Researcher: A tyrosine stands out from one helix of this site, near a phenylalanine and several leucines. The target is a NarL/FixJ family DNA-binding response regulator from Hymenobacter, with REC and HTH domains.

Its sequence is: MNSLNLAIVEDDPEVRWLLSDYLHRQPGLNVVMVCESAEHFLAELPDALPPHVVLLDLGLPGLSGLEALPLIKQRLPKADVIVQTVFEDPDRIYLALSRGASGYLLKSTPLAQMQQAISDVARGGSSLSPSVARRVLSHFKPGTSHHPAGLSSREQQVFEGLIDGLADKEIAQRLGLGLETVHTHVKNVYHKLRVSGRIELLSRAARGQL

The starting minibinder, 66 residues with two helices, is: MTEEDLFPLFEALGRAAYDIVEANGGLSEDEQSAVVNAAMSVFVAATKPFLPEERRRERRRRGRRQ

Folding the sequences together gives this model.
């Protein structure tokens, strides 16, 4: 087996050092980059050995991990990106995978499991930690209603405005909210109803499929 | 293809993983995770042709081949 070149992109200095120290000592791994931000990682790529695997934190300052992911895949289309994060919600899992991530791990994942995940994605698989896998299973359990039981009181009011065909600004006026507050609620409504946007929401509503 | 176009596939694979786990009572947590990871490996493989950077690089490779 050839050595795998690994890059670590993590802003927390304690987590960054822990990952680097552990993974650098593992047989078959070669830590070629350790970066505190996605911007730094992208800037340093021309001067480093190309990584085969990138361990990417989603909670980065500046360019977030989800924003960086397509840029990383553009620069390194053959590299596998494993997301490491505190977030376990299904929308972030979907977005990471759809933007080219090969794995999704929680930061609580034991270091030996992270090593195994690196090996698994290098062999062409995906690697979701057991807790992330449980979250996926529970999210897709039949009979779980995302509406109305999943919407907060304010989100229900925003949903009703969307169904009525109001623009976000009109919803803001109806509810006496700032426009940015309404944008946040609209995003949460789309998330909780598992729709991608207004067109899908209205289409499903017209067909009685909410 | 956009992120929105891929969501129905993600849902179908996630529901399939749930159905497999439910139909096979007694699977350990590791076995359940393996089912989910197999399904998500299919999702990951299906996204690759639709990543804009992968398509541009594939076109450049084909353009250089005789």
């Amino acid at each position: 087996m050839n050595s795998l070149n690994l890059a670590i992109v993590e802003d927390d200095p304690e987590v960054r050092w822990l990952l680097s120290d552990y993974l650098h000592r593992q047989p078959g791994l070669n830590v070629v980059m350790v970066c505190e931000s996605a911007e730094h990682f992208l800037a340093e790529l021309p001067d480093a050995l190309p990584p085969h695997v990138v361990l990417l934190d989603l909670g980065l300052p500046g360019l977030s991990g989800l924003e960086a992911l397509p840029l990383i895949k553009q620069r390194l289309p053959k590299a596998d990106v494993i997301v490491q994060t505190v977030f376990e919600d299904p929308d972030r899992i979907y977005l990471a995978l759809s933007r080219g991530a090969s794995g999704y791990l929680l930061k609580s994942t034991p270091l030996a499991q992270m090593q195994q995940a690196i090996s698994d994605v290098a062999r062409g698989g995906s690697s979701l930690s057991p807790s992330v896998a449980r979250r996926v299973l529970s999210h897709f359990k039949p009979g779980t209603s995302h509406h109305p039981a999943g919407l907060s009181s304010r989100e229900q009011q925003v949903f009703e405005g969307l169904i009525d065909g109001l623009a976000d600004k009109e919803i803001a006026q109806r509810l006496g909210l700032g426009l940015e507050t309404v944008h946040t609620h609209v995003k949460n409504v789309y998330h909780k109803l598992r729709v991608s946007g207004r067109i899908e929401l209205l289409s499903r509503a017209a067909r009685g499929q909410l | 293809m956009t992120e929105e176009d891929l969501f129905p596939l993600f849902e179908a694979l996630g529901r399939a993983a749930y159905d497999i786990v439910e139909a096979n009572g007694g699977l350990s947590e590791d076995e359940q995770s393996a089912v989910v990871n197999a399904a998500m490996s299919v999702f990951v493989a299906a996204t690759k042709p639709f990543l804009p950077e992968e398509r541009r690089r594939e076109r450049r490779r084909r353009g250089r081949r005789q």

Modeller: That tyrosine is the target's Tyr94. Every structure and binding effect discussed here is computed rather than measured.

Researcher: Each candidate is compared with the template, the best design so far. What does Pro8Asp do in the binder's first helix?

Modeller: It is predicted to boost binding greatly, and this candidate becomes the template. Neither residue makes a lasting target contact. However, binder Glu4 gains a salt bridge to target Arg154 and a hydrogen bond to His185, while binder Glu3 loses its salt bridge to target Arg99. Removing proline may let the helix settle differently.

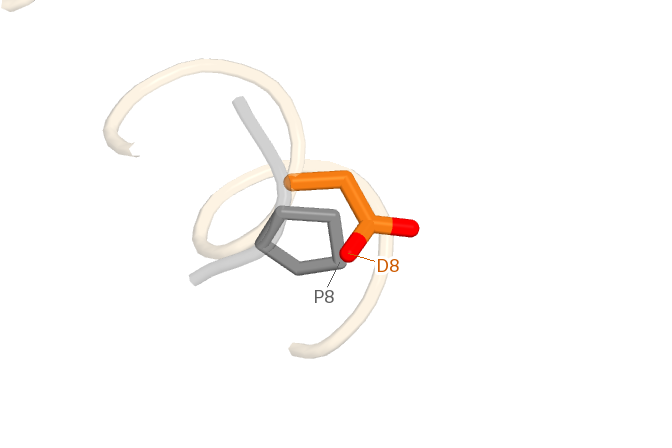
Pro8Asp, with the old binder overlaid on the new pose, the old side chain gray and the new orange; target residues, blue elsewhere, are too distant to appear. The close-ups each come from a single predicted structure, whose polar contacts are dashed; the description keeps to bonds found in a majority of the models.

Researcher: What about Phe10Glu, Ala17Gln and Phe43Leu together?

Modeller: They are predicted to be strongly deleterious, leaving no reliable pose. In the template, Phe10 rests against target Ile93, Tyr94 and Phe140, and Phe43 against Tyr94, Leu97 and Ser98. Binder Ala17 only grazes target Leu137. Placing a charge in that hydrophobic patch is probably costly, but the three effects cannot be separated.

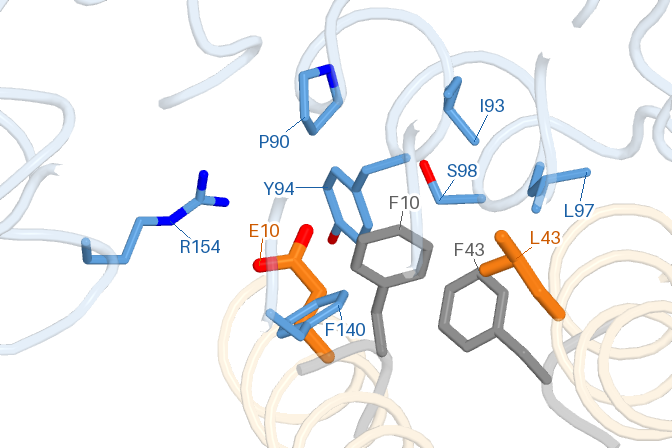
Phe10Glu and Phe43Leu, overlaid on the earlier pose, near target Tyr94, Leu97 and Phe140.

Researcher: And Thr47Val, in the second helix?

Modeller: It is predicted to be beneficial and is carried forward. Threonine only brushes target Leu97 and Ser98, whereas valine packs against Ser98. Binder Arg56 also gains contact with target Gln74. Exchanging a hydroxyl for a methyl plausibly suits the edge of the hydrophobic patch.

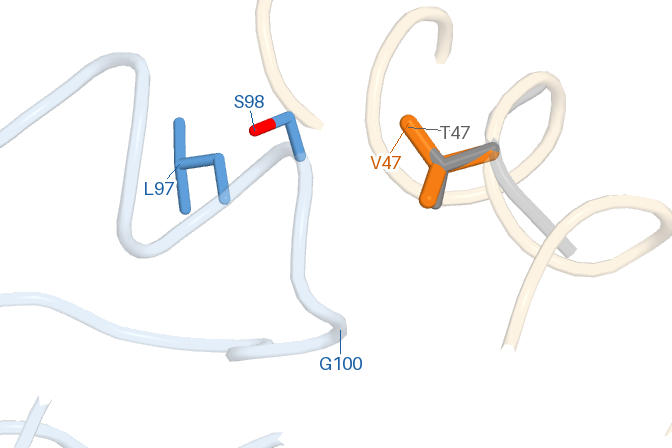
Thr47Val beside target Leu97, Ser98 and Gly100.

Researcher: How does Phe7Tyr fare?

Modeller: It is predicted to diminish binding. The binder's phenylalanine lies against target Tyr94, Ser153, Arg154 and Gln157. Tyrosine keeps only the packing and backbone hydrogen bond with Tyr94, and binder Arg56 leaves target Gln74. The added hydroxyl may fit poorly, so Phe7 stays.

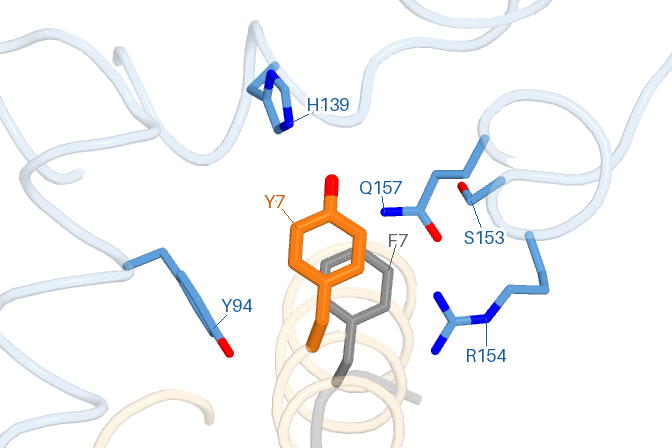
Phe7Tyr with target Tyr94, Ser153, Arg154 and Gln157.

Researcher: What happens with Asn37Gln, Val42Glu and Pro52Ala, all in the second helix?

Modeller: Together they are predicted to boost binding, and all three enter the template. Like asparagine, Gln37 hydrogen-bonds to target Ser126 and the Leu128 backbone, and it also reaches Ser127 and the Ser126 backbone. Binder position 42 has no stable contact either way, and Ala52 gives up proline's contacts with target Pro70 and Gln74. Binder Gln32 gains target Leu137, while binder Ser41, Leu51 and Glu53 lose contacts. The new residues may favor the helix, but this candidate singles out none of them.

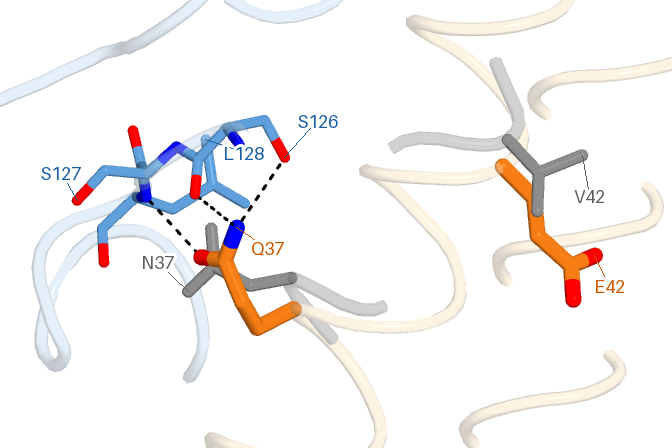
Asn37Gln and Val42Glu, with target Ser126, Ser127 and Leu128.

Researcher: What does Phe7Asp do?

Modeller: It is predicted to diminish binding sharply. Aspartate keeps the contacts with target Tyr94 and forms a salt bridge to Arg154, but the ring's wider packing disappears. Binder Glu4 loses its own bridge to Arg154, and binder Glu3 and Glu11 lose contacts too. The new charge pair seems merely to displace an existing one.

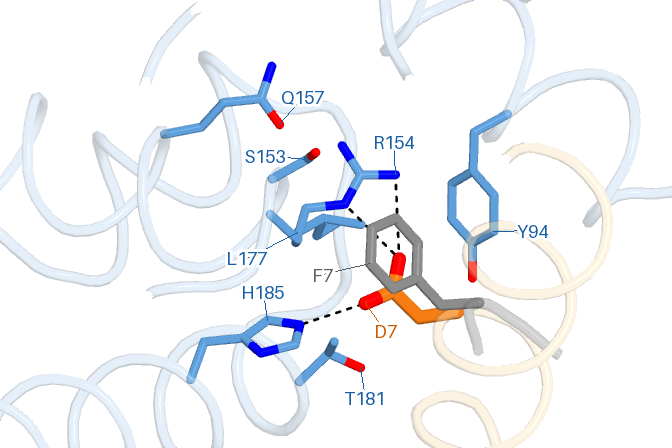
Phe7Asp among target Tyr94, Ser153, Arg154 and Gln157.

Researcher: And Glu4Ala, near the start of the first helix?

Modeller: That is predicted to be deleterious. Glutamate pairs with target Arg154, touches Thr181 and hydrogen-bonds to His185, and the short, uncharged alanine does none of this. Binder Glu3 and Phe7 also lose contacts, suggesting that Glu4 holds this end of the helix in place.

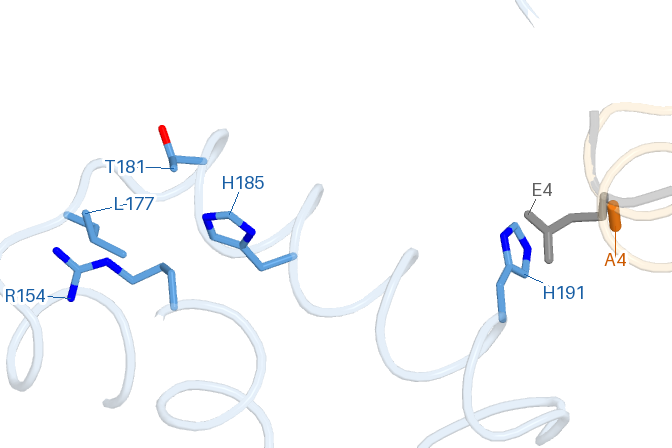
Glu4Ala near target Arg154, Thr181 and His185.

Researcher: How about Leu6Gln, Tyr18Glu and Ser33Tyr?

Modeller: The combination is predicted to diminish binding greatly, and the binder cannot be placed with confidence. In the template, Leu6 and Ser33 hardly reach the target, while Tyr18 lies across its Leu137, Phe140, Lys141 and Pro142. Losing that ring is a plausible cause, though the other substitutions may contribute.

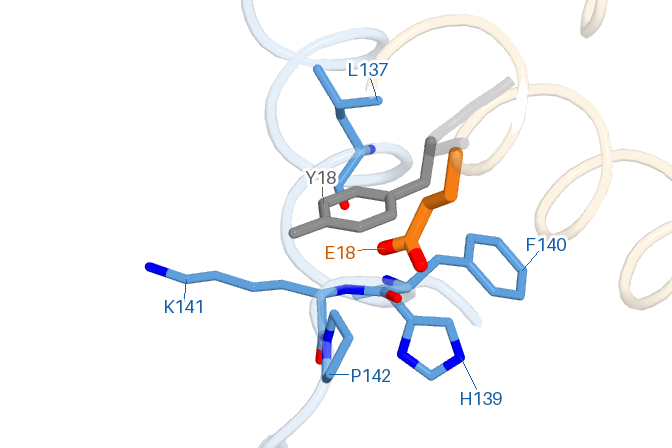
Tyr18Glu, overlaid on the earlier pose, with target Leu137, Phe140, Lys141 and Pro142.

Researcher: What about Phe10Ser alone?

Modeller: It is predicted to be strongly deleterious, with no dependable pose. Binder Phe10 spans target Tyr94 and Phe140, and a small polar serine presumably cannot fill the space between those rings. Here the effect belongs to this one position.

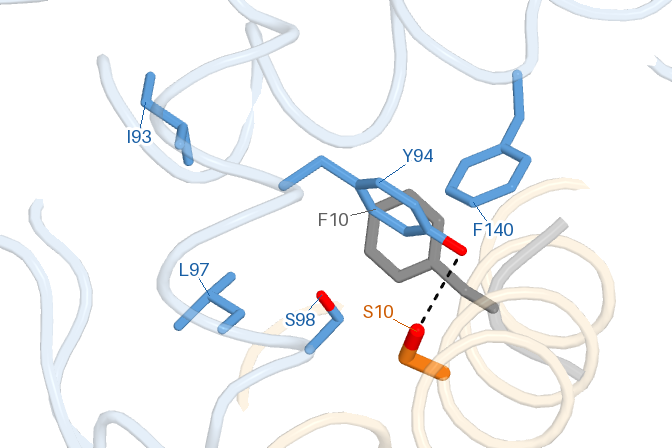
Phe10Ser with target Ile93, Tyr94 and Phe140.

Researcher: And Phe7Trp with Phe43Pro and Arg62Val?

Modeller: This set is predicted to diminish binding severely, and its pose is uncertain. Both binder phenylalanines pack against target Tyr94 in the template, while Arg62 only skims target Gln74. Tryptophan may be too bulky and proline may distort the second helix, but neither is isolated.

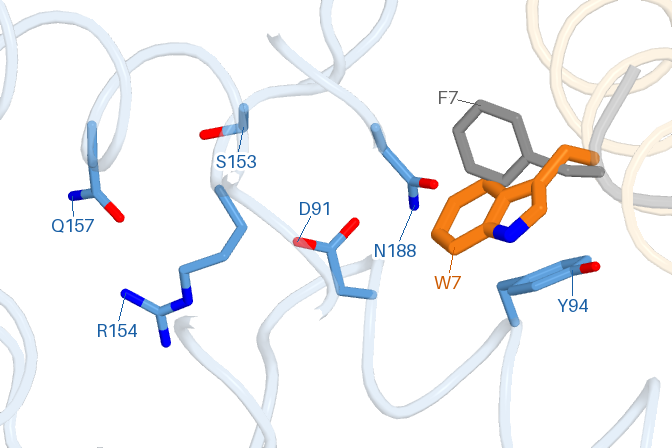
Phe7Trp near target Tyr94, Arg154 and Gln157.

Researcher: What does Glu4Ser do?

Modeller: It is predicted to diminish binding. Serine retains none of glutamate's contacts with target Arg154, Thr181 and His185, and binder Phe7 slips from target Ser153 and Arg154. Polarity without reach or charge appears insufficient.

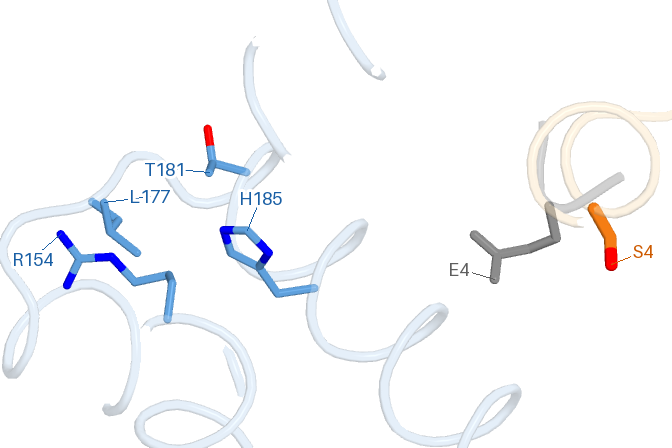
Glu4Ser beside target Arg154, Thr181 and His185.

Researcher: And Glu4Lys?

Modeller: Lysine is also predicted to be deleterious, with the same contacts lost. It has length, but its positive charge cannot pair with target Arg154. Since alanine and serine fare similarly, the missing glutamate is a likelier explanation than repulsion alone.

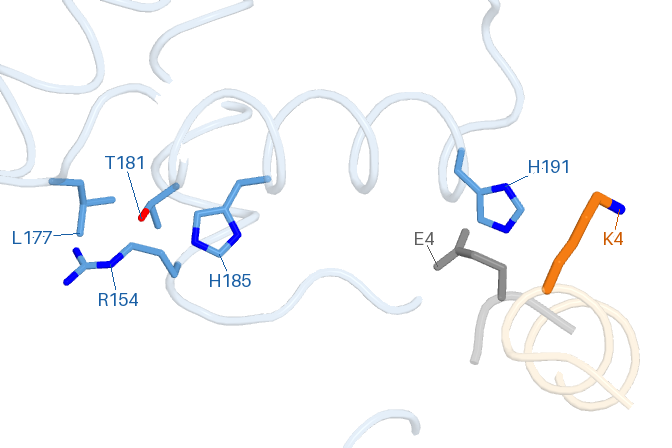
Glu4Lys with target Arg154, Thr181 and His185.

Researcher: How does Glu31Gln fare in the second helix?

Modeller: It is predicted to be neutral, so the template stands. Neither side chain engages the target steadily, and binder Gln32 loses its contact with target Leu137 at no apparent cost.

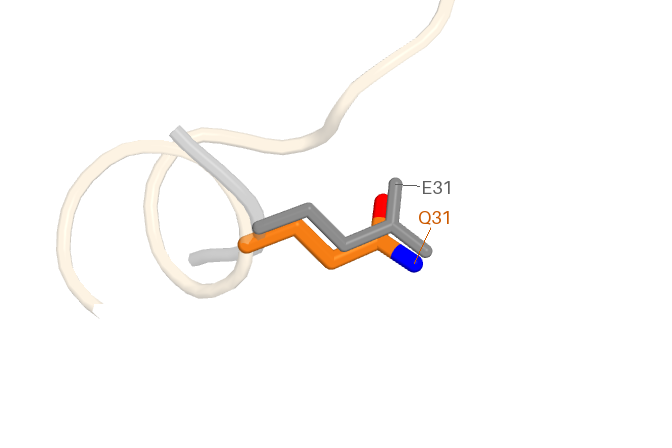
Glu31Gln, with no target residue near enough to show.

Researcher: What about the reversal Gln37Asn?

Modeller: That is predicted to be neutral, and the template keeps glutamine. Asparagine still hydrogen-bonds to target Ser126 and the Leu128 backbone. Binder Ser41 regains its bond to the Ser126 backbone, while binder Gln32 leaves target Leu137. The earlier gain therefore probably owes more to Val42Glu, Pro52Ala or both, which their contacts do not explain.

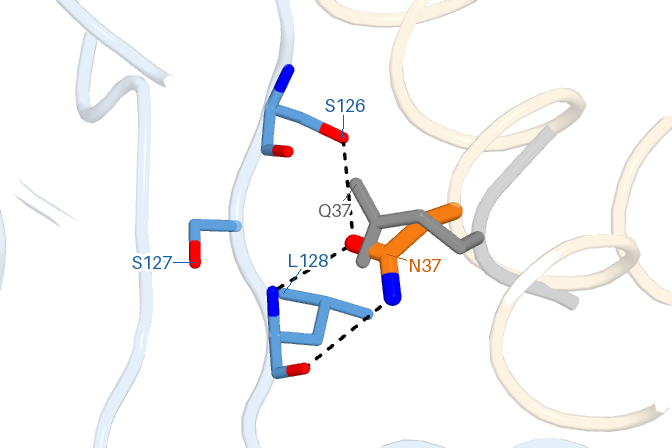
Gln37Asn beside target Ser126, Ser127 and Leu128.

Researcher: What happens with Glu4Trp, Phe10Val and Phe43Gln?

Modeller: They are predicted to be highly deleterious, and no trustworthy pose emerges. The binder loses the charge that pairs with target Arg154 and two rings that meet target Tyr94. This agrees with the single substitutions at positions 4 and 10, though each one's share is unknown.

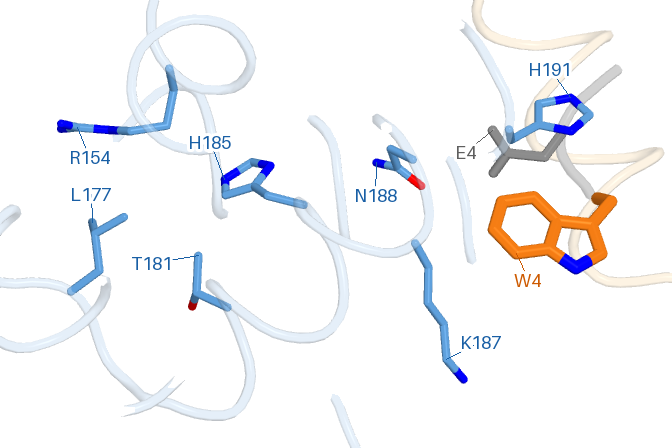
Glu4Trp near target Arg154, Thr181 and His185.

Researcher: And Glu3Thr, Gly14Leu and Gln37Ser?

Modeller: These are predicted to diminish binding greatly. Thr3 trades a backbone hydrogen bond with target Tyr94 for contact with Leu151. Leu14 meets target Val136 and Phe140, while Ser37 scarcely reaches the target's Ser126 loop. Binder Ser33 gains target Pro130, but binder Glu4 loses its salt bridge, and binder Phe7 its Tyr94 hydrogen bond and Arg154 packing. Leucine's bulk may shift the first helix, although any of the three could be responsible.

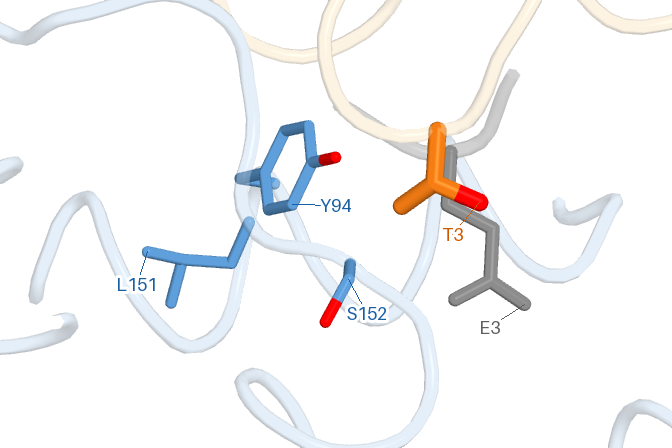
Glu3Thr, with the old binder overlaid on the new pose, near target Tyr94, Leu151 and Ser152.

Researcher: What does Glu29Gln do in the second helix?

Modeller: It is predicted to be neutral and is not kept. The salt bridge to target Arg134 fades to a glancing contact, and binder Arg15 leaves target Phe140. That bridge may be too exposed to water to contribute much.

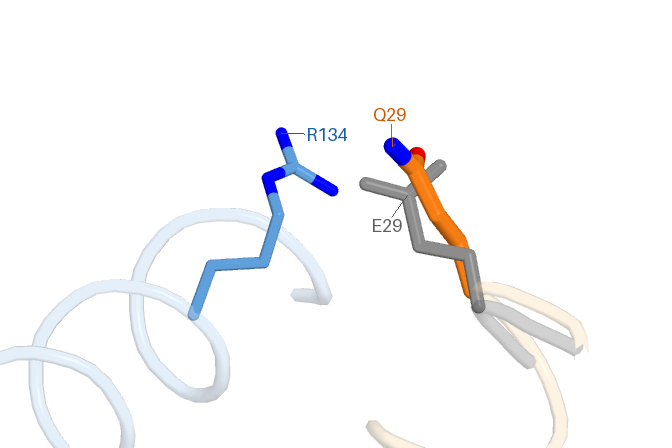
Glu29Gln beside target Arg134.

Researcher: Which design is best overall?

Modeller: The one carrying Pro8Asp, Asn37Gln, Val42Glu, Thr47Val and Pro52Ala. Together these are predicted to boost binding greatly over the start, with a confidently modelled interface.

Its sequence is: MTEEDLFDLFEALGRAAYDIVEANGGLSEDEQSAVVQAAMSEFVAAVKPFLAEERRRERRRRGRRQ

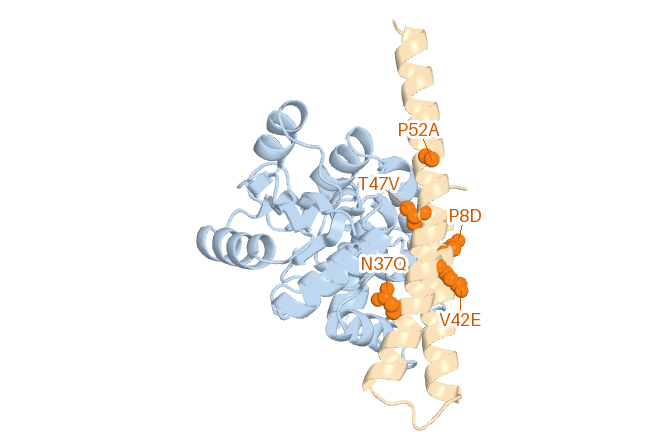
The final complex, with the target pale blue, the binder pale orange and side chains that differ from the start as orange spheres.

Researcher: So what does this target want from a binder?

Modeller: The predictions favor phenylalanine at binder positions 7 and 10 around target Tyr94, and glutamate at 4 to reach target Arg154 and His185. Binder Tyr18 and Phe43 extend the aromatic packing, though the evidence for them comes from combined substitutions. Valine suits position 47, either asparagine or glutamine at 37 serves the target's Ser126 loop, and aspartate is much preferred to proline at 8. The charge at binder position 29 or 31 appears dispensable. The predictions argue against tyrosine or aspartate at 7, a small polar residue at 10, and short or positive side chains at 4. Less certainly, they also disfavor bulk at 14 and proline at 43.